# Minibinder mutations at the surface of a Boseongicola AsnC family protein

Target, an AsnC family protein from Boseongicola (possibly a single domain): MKCVFVQIRCRPGKTYDVAREIYLREIVSELYSTSGDYDLMAKIYVPDEEDIGVYINDGLLDIPNIDRSLTTLTFKAIHSEGA

Starting minibinder, 94 residues: SERILRIRVVLVARDRAGREVVSDRVRPLPYDPDERLFHQARPIVVDGDLIPFTATFDARTGTVTVTPVSPENAELLRRHPDVRVKSASAEIEN

Co-folded model of the target and the binder:
């Protein structure tokens, strides 16, 4: 599986509505509210056989009230011992 | 080759009609042997109210802990006092 992070900017006052729909789709490992230019951060595992762009667009980005998104691909988790 | 972690959490509640509501989901995660904690969202919907939980697998102890996502859900949980974890388990597959 491929790990991606999706930052989501919602229409003002719509962040809970978007988060609710994200949870209903059962696509996220973790979902957080964030500060800055974006309102939500989603951690998503994409199956290796899936196209990342299609998977995210069809599974997440067709939700109403999303104004902007940024998908960040990851390659390797970096760990420290003993944490 | 990738090892797969499967966290199974069975959440149950009763709706206002007295019917049992069940959330029983398994969604695969990549198992990373250098990670200790693995998290996955597990929602249950009762009478139109979505209540999100986090399932956390601790690889050191082999346990799954299930907690509400945030304190904001405290009012939702008060409206749904019958929401409970029926079972929680994890399996690692090669």

The site on the target comprises helical Arg20, Tyr23 and Leu24, strand residues Ser29, Glu30 and Tyr45, and loop residues Met1, Glu26, Ile27, Val28, Asp48, Ala77 and His79. The binder meets it with strands 2 to 4 and several loops. All structures and changes in binding come from computation, with no measurement to confirm them.

Each round mutates the binder and is compared with the baseline, the best design up to that point.

## Binder strand 2

In round 1, Pro30Trp is predicted to diminish binding sharply. Pro30 rests against target Met1 and Tyr45, whereas the variant has no reliable bound pose. The indole may be too large for this spot, and the backbone also loses proline's rigidity.

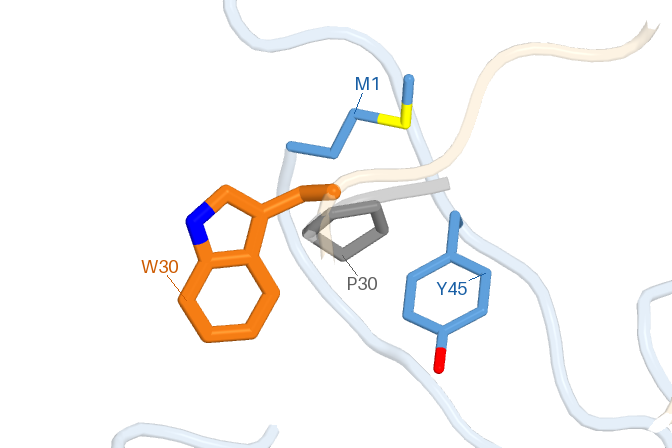
Pro30Trp beside target Met1 and Tyr45, with the variant overlaid on the earlier pose (old side chain gray, new orange, target blue). The close-ups each come from a single predicted structure, whose polar contacts are dashed; the description keeps to bonds found in a majority of the models.

Round 2 tests Arg25Asn/Pro30Ile, with a large predicted drop in binding. Again the binder cannot be placed with confidence. Neutral asparagine cannot reproduce the salt bridge from Arg25 to target Glu26, and isoleucine may fit Met1 and Tyr45 less well than proline, but the two effects cannot be separated.

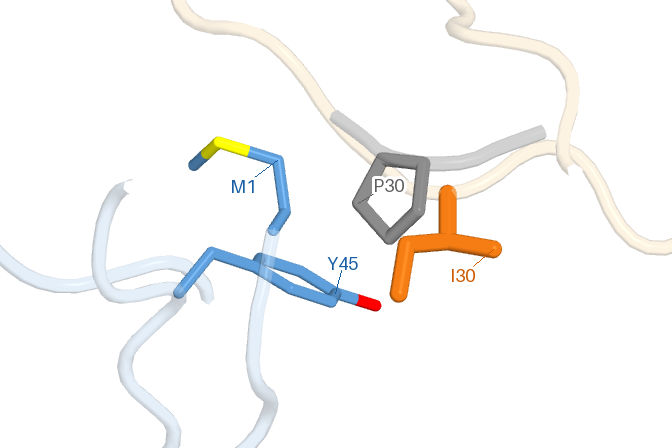
Pro30Ile with target Met1 and Tyr45.

Arg25Leu/Arg27Lys, in round 3, is expected to diminish binding. Both arginines lie against target Glu26, with Arg25 pairing with its charge and Arg27 hydrogen bonding to its backbone. The variant's pose is uncertain. Leucine removes a charge and lysine lacks arginine's broad hydrogen-bonding group, so either could be responsible.

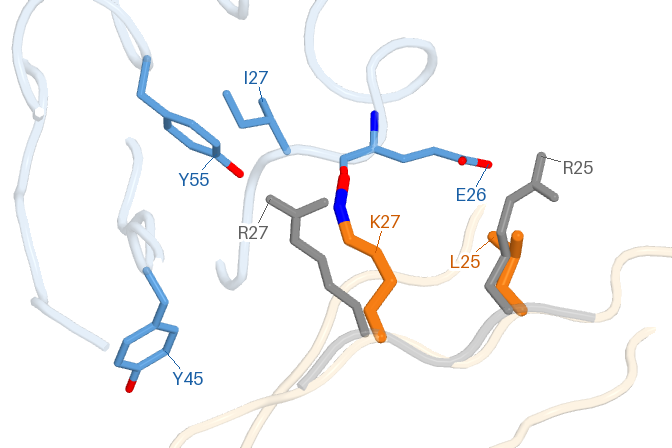
Arg25Leu/Arg27Lys near target Glu26, Ile27, Tyr45 and Tyr55.

## Contacts around target Tyr23 and Met1

Round 4 introduces Pro52Val, which is predicted to boost binding. Both residues pack against target Tyr23, but valine suits a strand better and may support this contact more comfortably. Binder Arg27 gains a hydrogen bond to the backbone of target Val28, while the backbone of binder His39 releases target Ser29 and binder Leu50 leaves Tyr23. Pro52Val joins the baseline.

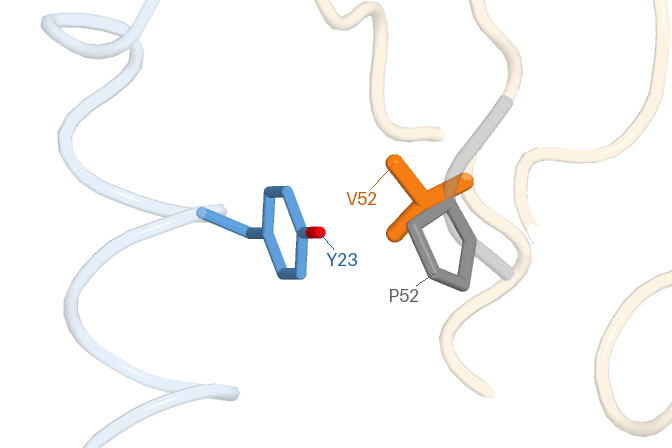
Pro52Val against target Tyr23.

Modelled binding diminishes with Leu29Phe in round 5. Leucine on strand 2 packs on target Tyr45, and phenylalanine also reaches Met1. The His39 and Leu50 contacts return and binder Ala41 gains a backbone bond with target Val28, but binder Asp32 loses its hydrogen bond to target His79. The added contacts bring no net benefit, perhaps because the ring fits less well.

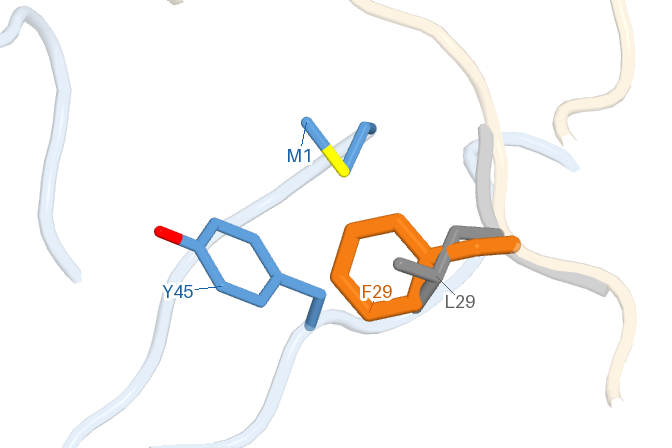
Leu29Phe near target Met1 and Tyr45, with the old binder overlaid on the new pose.

In round 6, Pro28Glu is computed to boost binding. Proline packs on target Met1, which glutamate only grazes in this model, so direct contacts do not explain the gain. Restoring a backbone NH may help strand 2. The mutation is carried forward.

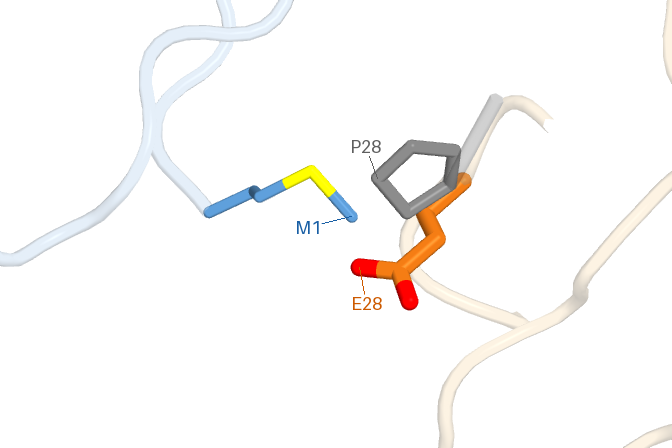
Pro28Glu next to target Met1.

Ala41Phe follows in round 7 and is predicted to diminish binding greatly. Ala41, on strand 3, touches target Tyr23 and forms a backbone-to-backbone hydrogen bond with Ser29. No dependable pose emerges with phenylalanine, suggesting that this close approach leaves little room for a ring.

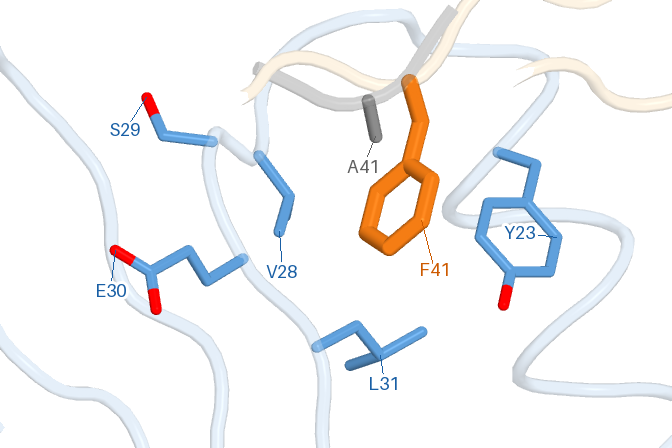
Ala41Phe among target Tyr23, Val28, Ser29, Glu30 and Leu31.

For Glu2Trp, in round 8, the prediction is a steep fall in binding. Glu2, in a loop, hydrogen bonds to the backbone of target Met1, although it lies near the like charge of Asp48. Tryptophan makes no consistent contact and the binder shifts position. The hydrogen bond may be worth more than relief from the repulsion.

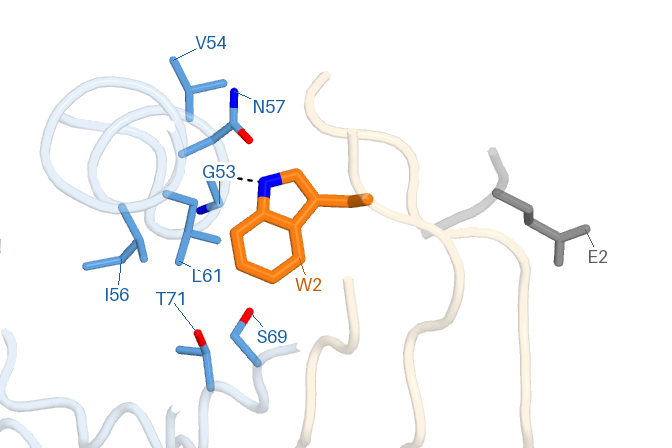
Glu2Trp with target Gly53, Val54, Ile56, Asn57, Leu61, Ser69 and Thr71, with the old binder overlaid on the new pose.

## Binder strand 3 and the surrounding interface

Round 9 combines His39Arg/Ala41Phe, and predicted binding diminishes markedly. His39 packs on target Glu30, whereas arginine merely brushes Ser29. Phe41 spreads across target Tyr23, Val28, Glu30 and Leu31, but the backbone bond to Ser29 disappears. Given round 7, phenylalanine is the likelier cause.

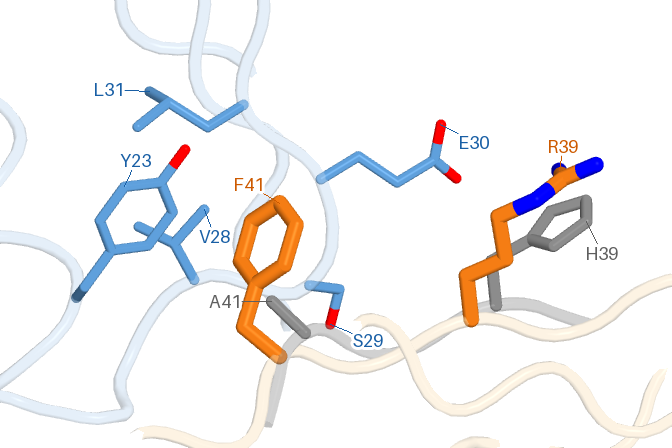
His39Arg/Ala41Phe near target Tyr23, Val28, Ser29, Glu30 and Leu31.

Round 10 applies Leu29Phe to the baseline that now includes Glu28, and it is expected to diminish binding severely. The ring packs on target Tyr45, as leucine does, so the contacts offer no explanation. Both tests nevertheless favor leucine.

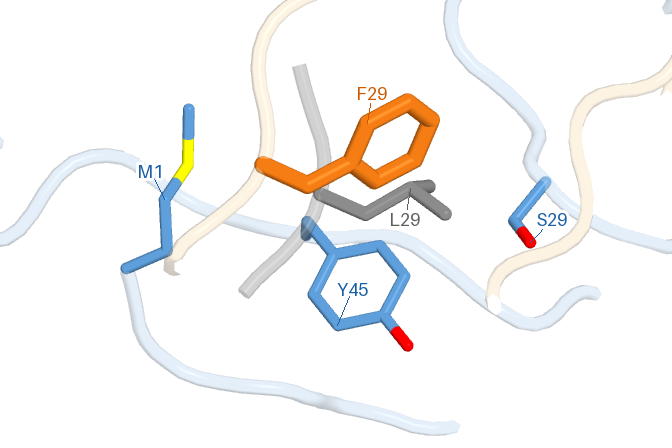
Leu29Phe near target Met1, Ser29 and Tyr45.

With Glu72Asn in round 11, computed binding diminishes. Glu72, on the binder's helix, makes marginal contact with target Tyr16, and asparagine has no persistent partner. So faint a contact hardly explains the result, though asparagine's lower helix propensity could contribute.

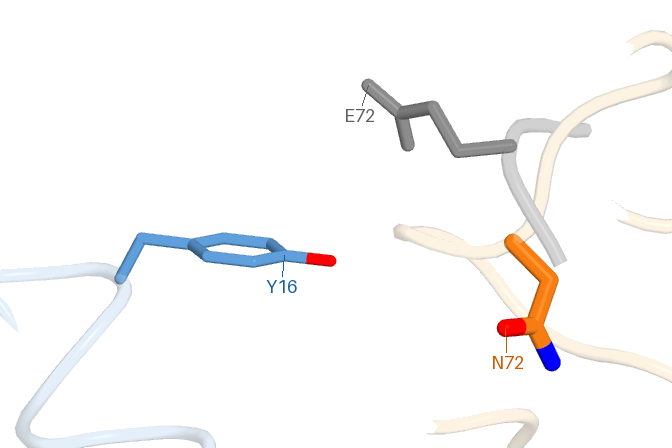
Glu72Asn near target Tyr16.

Ala41Lys/Gly48Lys, in round 12, brings a large predicted loss of binding. Lys41 still touches target Tyr23, but the backbone bond to Ser29 is gone, and binder His39 leaves target Glu30. The loop backbone at position 48 keeps its hydrogen bond to target Arg20. Crowding at position 41 is plausible, although a cost from Lys48 cannot be excluded.

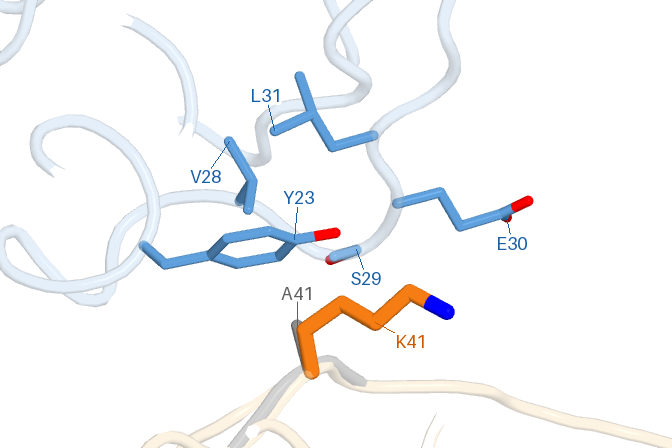
Ala41Lys among target Tyr23, Val28, Ser29, Glu30 and Leu31.

In round 13, Ser23Lys/His39Arg is predicted to boost binding. Ser23, on strand 2, has no regular partner, whereas lysine forms a salt bridge with target Glu26. Arg39 packs on target Glu30, as histidine does. Both add positive charge near acidic residues, a plausible benefit, though neither is tested alone. Both enter the baseline.

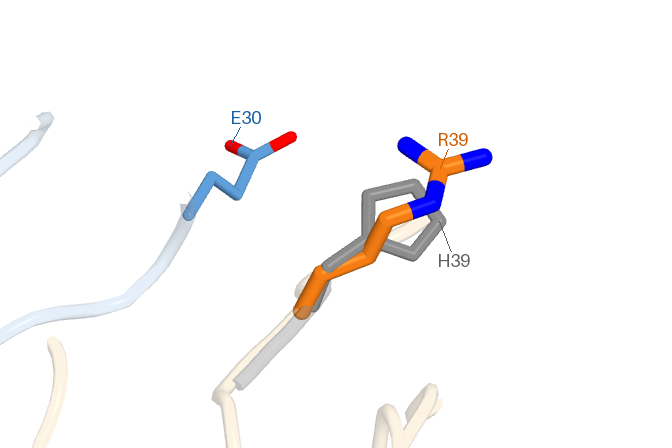
His39Arg against target Glu30.

Pro43Phe, in round 14, leaves predicted binding essentially unchanged. Proline on strand 3 packs on target Tyr23 and Glu26, and phenylalanine extends this to Leu24. Meanwhile, binder Arg27 loses its packing and backbone hydrogen bond with target Ile27, and binder Glu35 loses its hydrogen bond to target His79. These changes may cancel, and Pro43 stays.

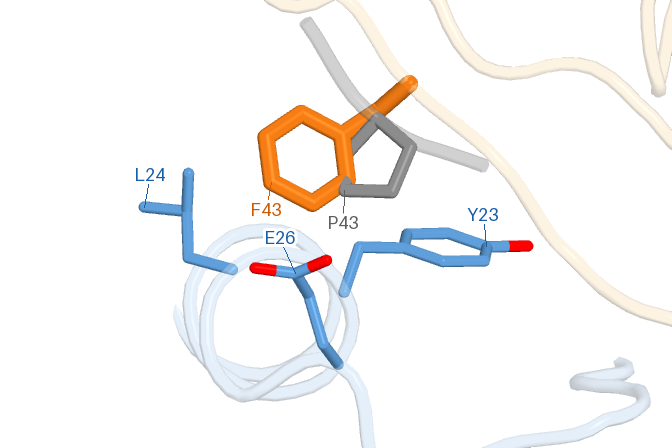
Pro43Phe against target Tyr23, Leu24 and Glu26.

Round 15 pairs Ala41Phe/Pro43Phe and is modelled to diminish binding substantially. Phe41 touches target Tyr23, Glu26 and Val28, and Phe43 again reaches Leu24. Binder Ile4 leaves target Met1, and binder Arg27 leaves target Ile27. Since Pro43Phe alone is neutral, Phe41 is implicated. Its backbone bond to Ser29 survives here, so losing that bond cannot be the whole reason bulk fares poorly.

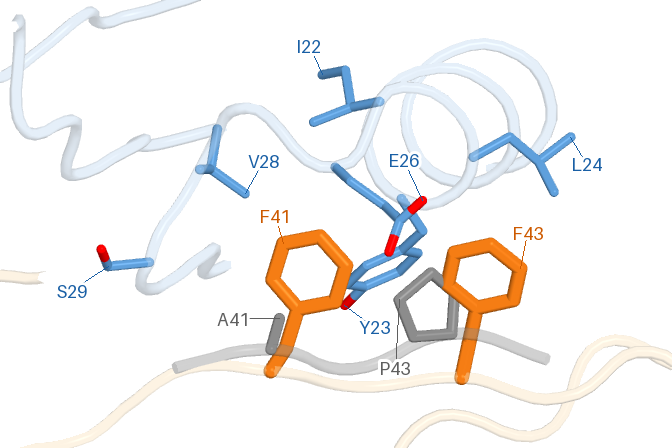
Ala41Phe/Pro43Phe near target Ile22, Tyr23, Leu24, Glu26, Val28 and Ser29.

Predicted binding diminishes strongly with Ala13Gly/Ala41Phe in round 16. Position 13, on strand 1, has no stable target contact in either form. Phe41 packs as in round 9 and again lacks the Ser29 bond. Binder Pro43 gains target Leu24, but binder Arg27 loses target Ile27, and binder Asp34 leaves target His79 and sits near the like charge of Glu81. Bulk at position 41 probably disturbs the wider fit, though glycine could also weaken strand 1.

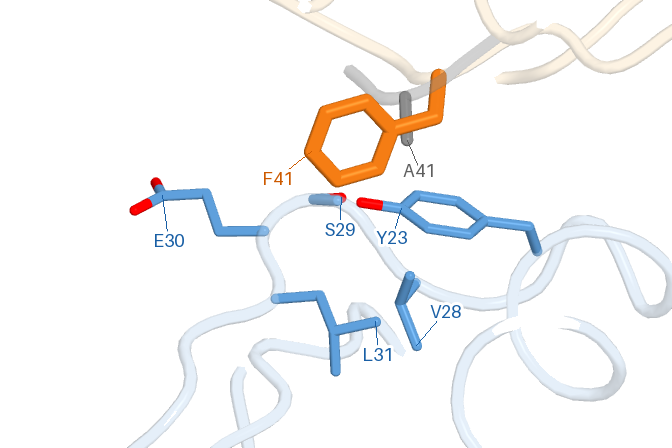
Ala41Phe with target Tyr23, Val28, Ser29, Glu30 and Leu31.

## Binder loops

In round 17, His80Tyr is expected to diminish binding. Neither residue contacts the target consistently, so the effect is presumably indirect. The backbone of binder Arg39 gains a hydrogen bond to target Ser29, while binder Ile4 leaves target Met1 and binder Arg27 loses its bond to the target Ile27 backbone.

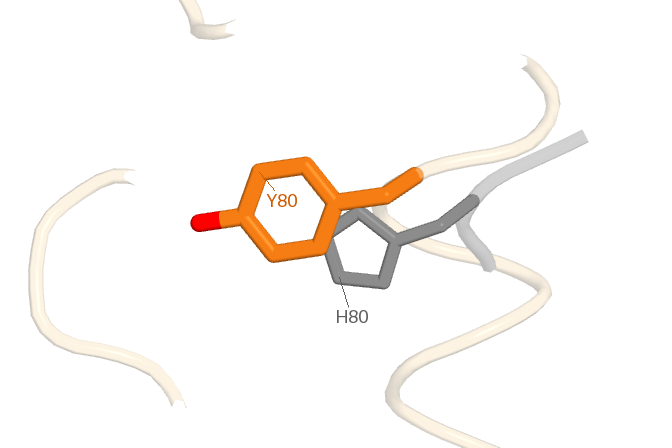
His80Tyr, with no target residue close enough to draw.

Gly48Ile, in round 18, is predicted to diminish binding heavily. The Gly48 backbone hydrogen bonds to target Arg20, but the variant yields no trustworthy pose. Glycine permits loop conformations that are difficult for other residues, especially branched isoleucine. Lysine keeps the bond in round 12, so the bond itself does not strictly require glycine.

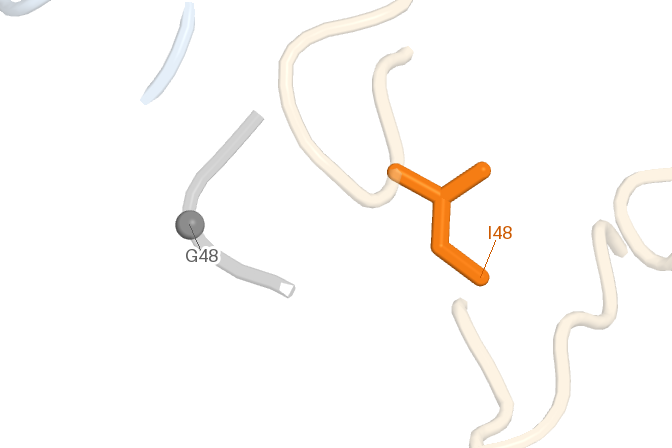
Gly48Ile overlaid on the earlier pose, with no target residue close enough to draw.

## The assembled interface

The best design is that of round 13, carrying Ser23Lys/Pro28Glu/His39Arg/Pro52Val. It is predicted to bind far better than the start, with a confidently modelled interface.

Final sequence: SERILRIRVVLVARDRAGREVVKDRVRELPYDPDERLFRQARPIVVDGDLIVFTATFDARTGTVTVTPVSPENAELLRRHPDVRVKSASAEIEN

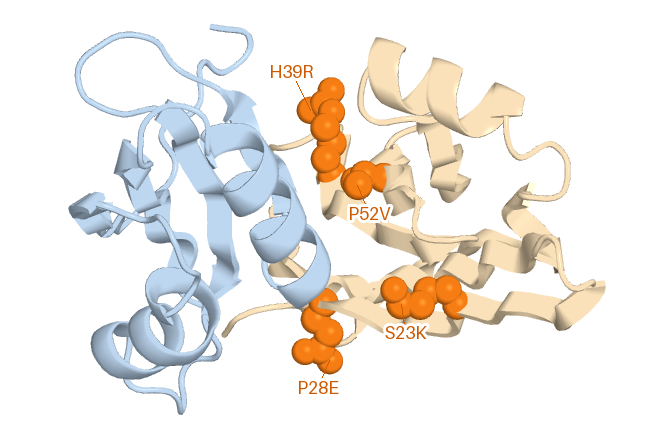
The final complex, with the target pale blue, the binder pale orange and the changed side chains as orange spheres.

The predictions favor positive side chains around the target's acidic residues. Binder Lys23 and Arg25 form salt bridges with target Glu26, Arg27 hydrogen bonds to the target backbone from Glu26 to Val28, and Arg39 rests on target Glu30. Hydrogen bonds from binder Glu2 to target Met1, Asp32 and Glu35 to target His79, and the Gly48 backbone to target Arg20 complete the polar framework.

Modest nonpolar side chains are favored for packing. Binder Leu29 and Pro30 cover target Tyr45, while Pro30, Ile4 and Glu28 meet target Met1 in the final model. Binder Ala41, Pro43 and Val52 surround target Tyr23, and Leu50 lies on target Arg20 and Leu24. Replacing proline is favored at strand positions 28 and 52, but not in the variants tried at 30.

Above all, the models favor keeping position 41 small, where the binder backbone pairs with target Ser29. They also argue against large aromatics at positions 2, 29 and 30, isoleucine at 48, and changes to the peripheral Glu72 and His80 of the kind tried here. Phenylalanine is tolerated at 43, but touching more of this target does not by itself improve predicted binding.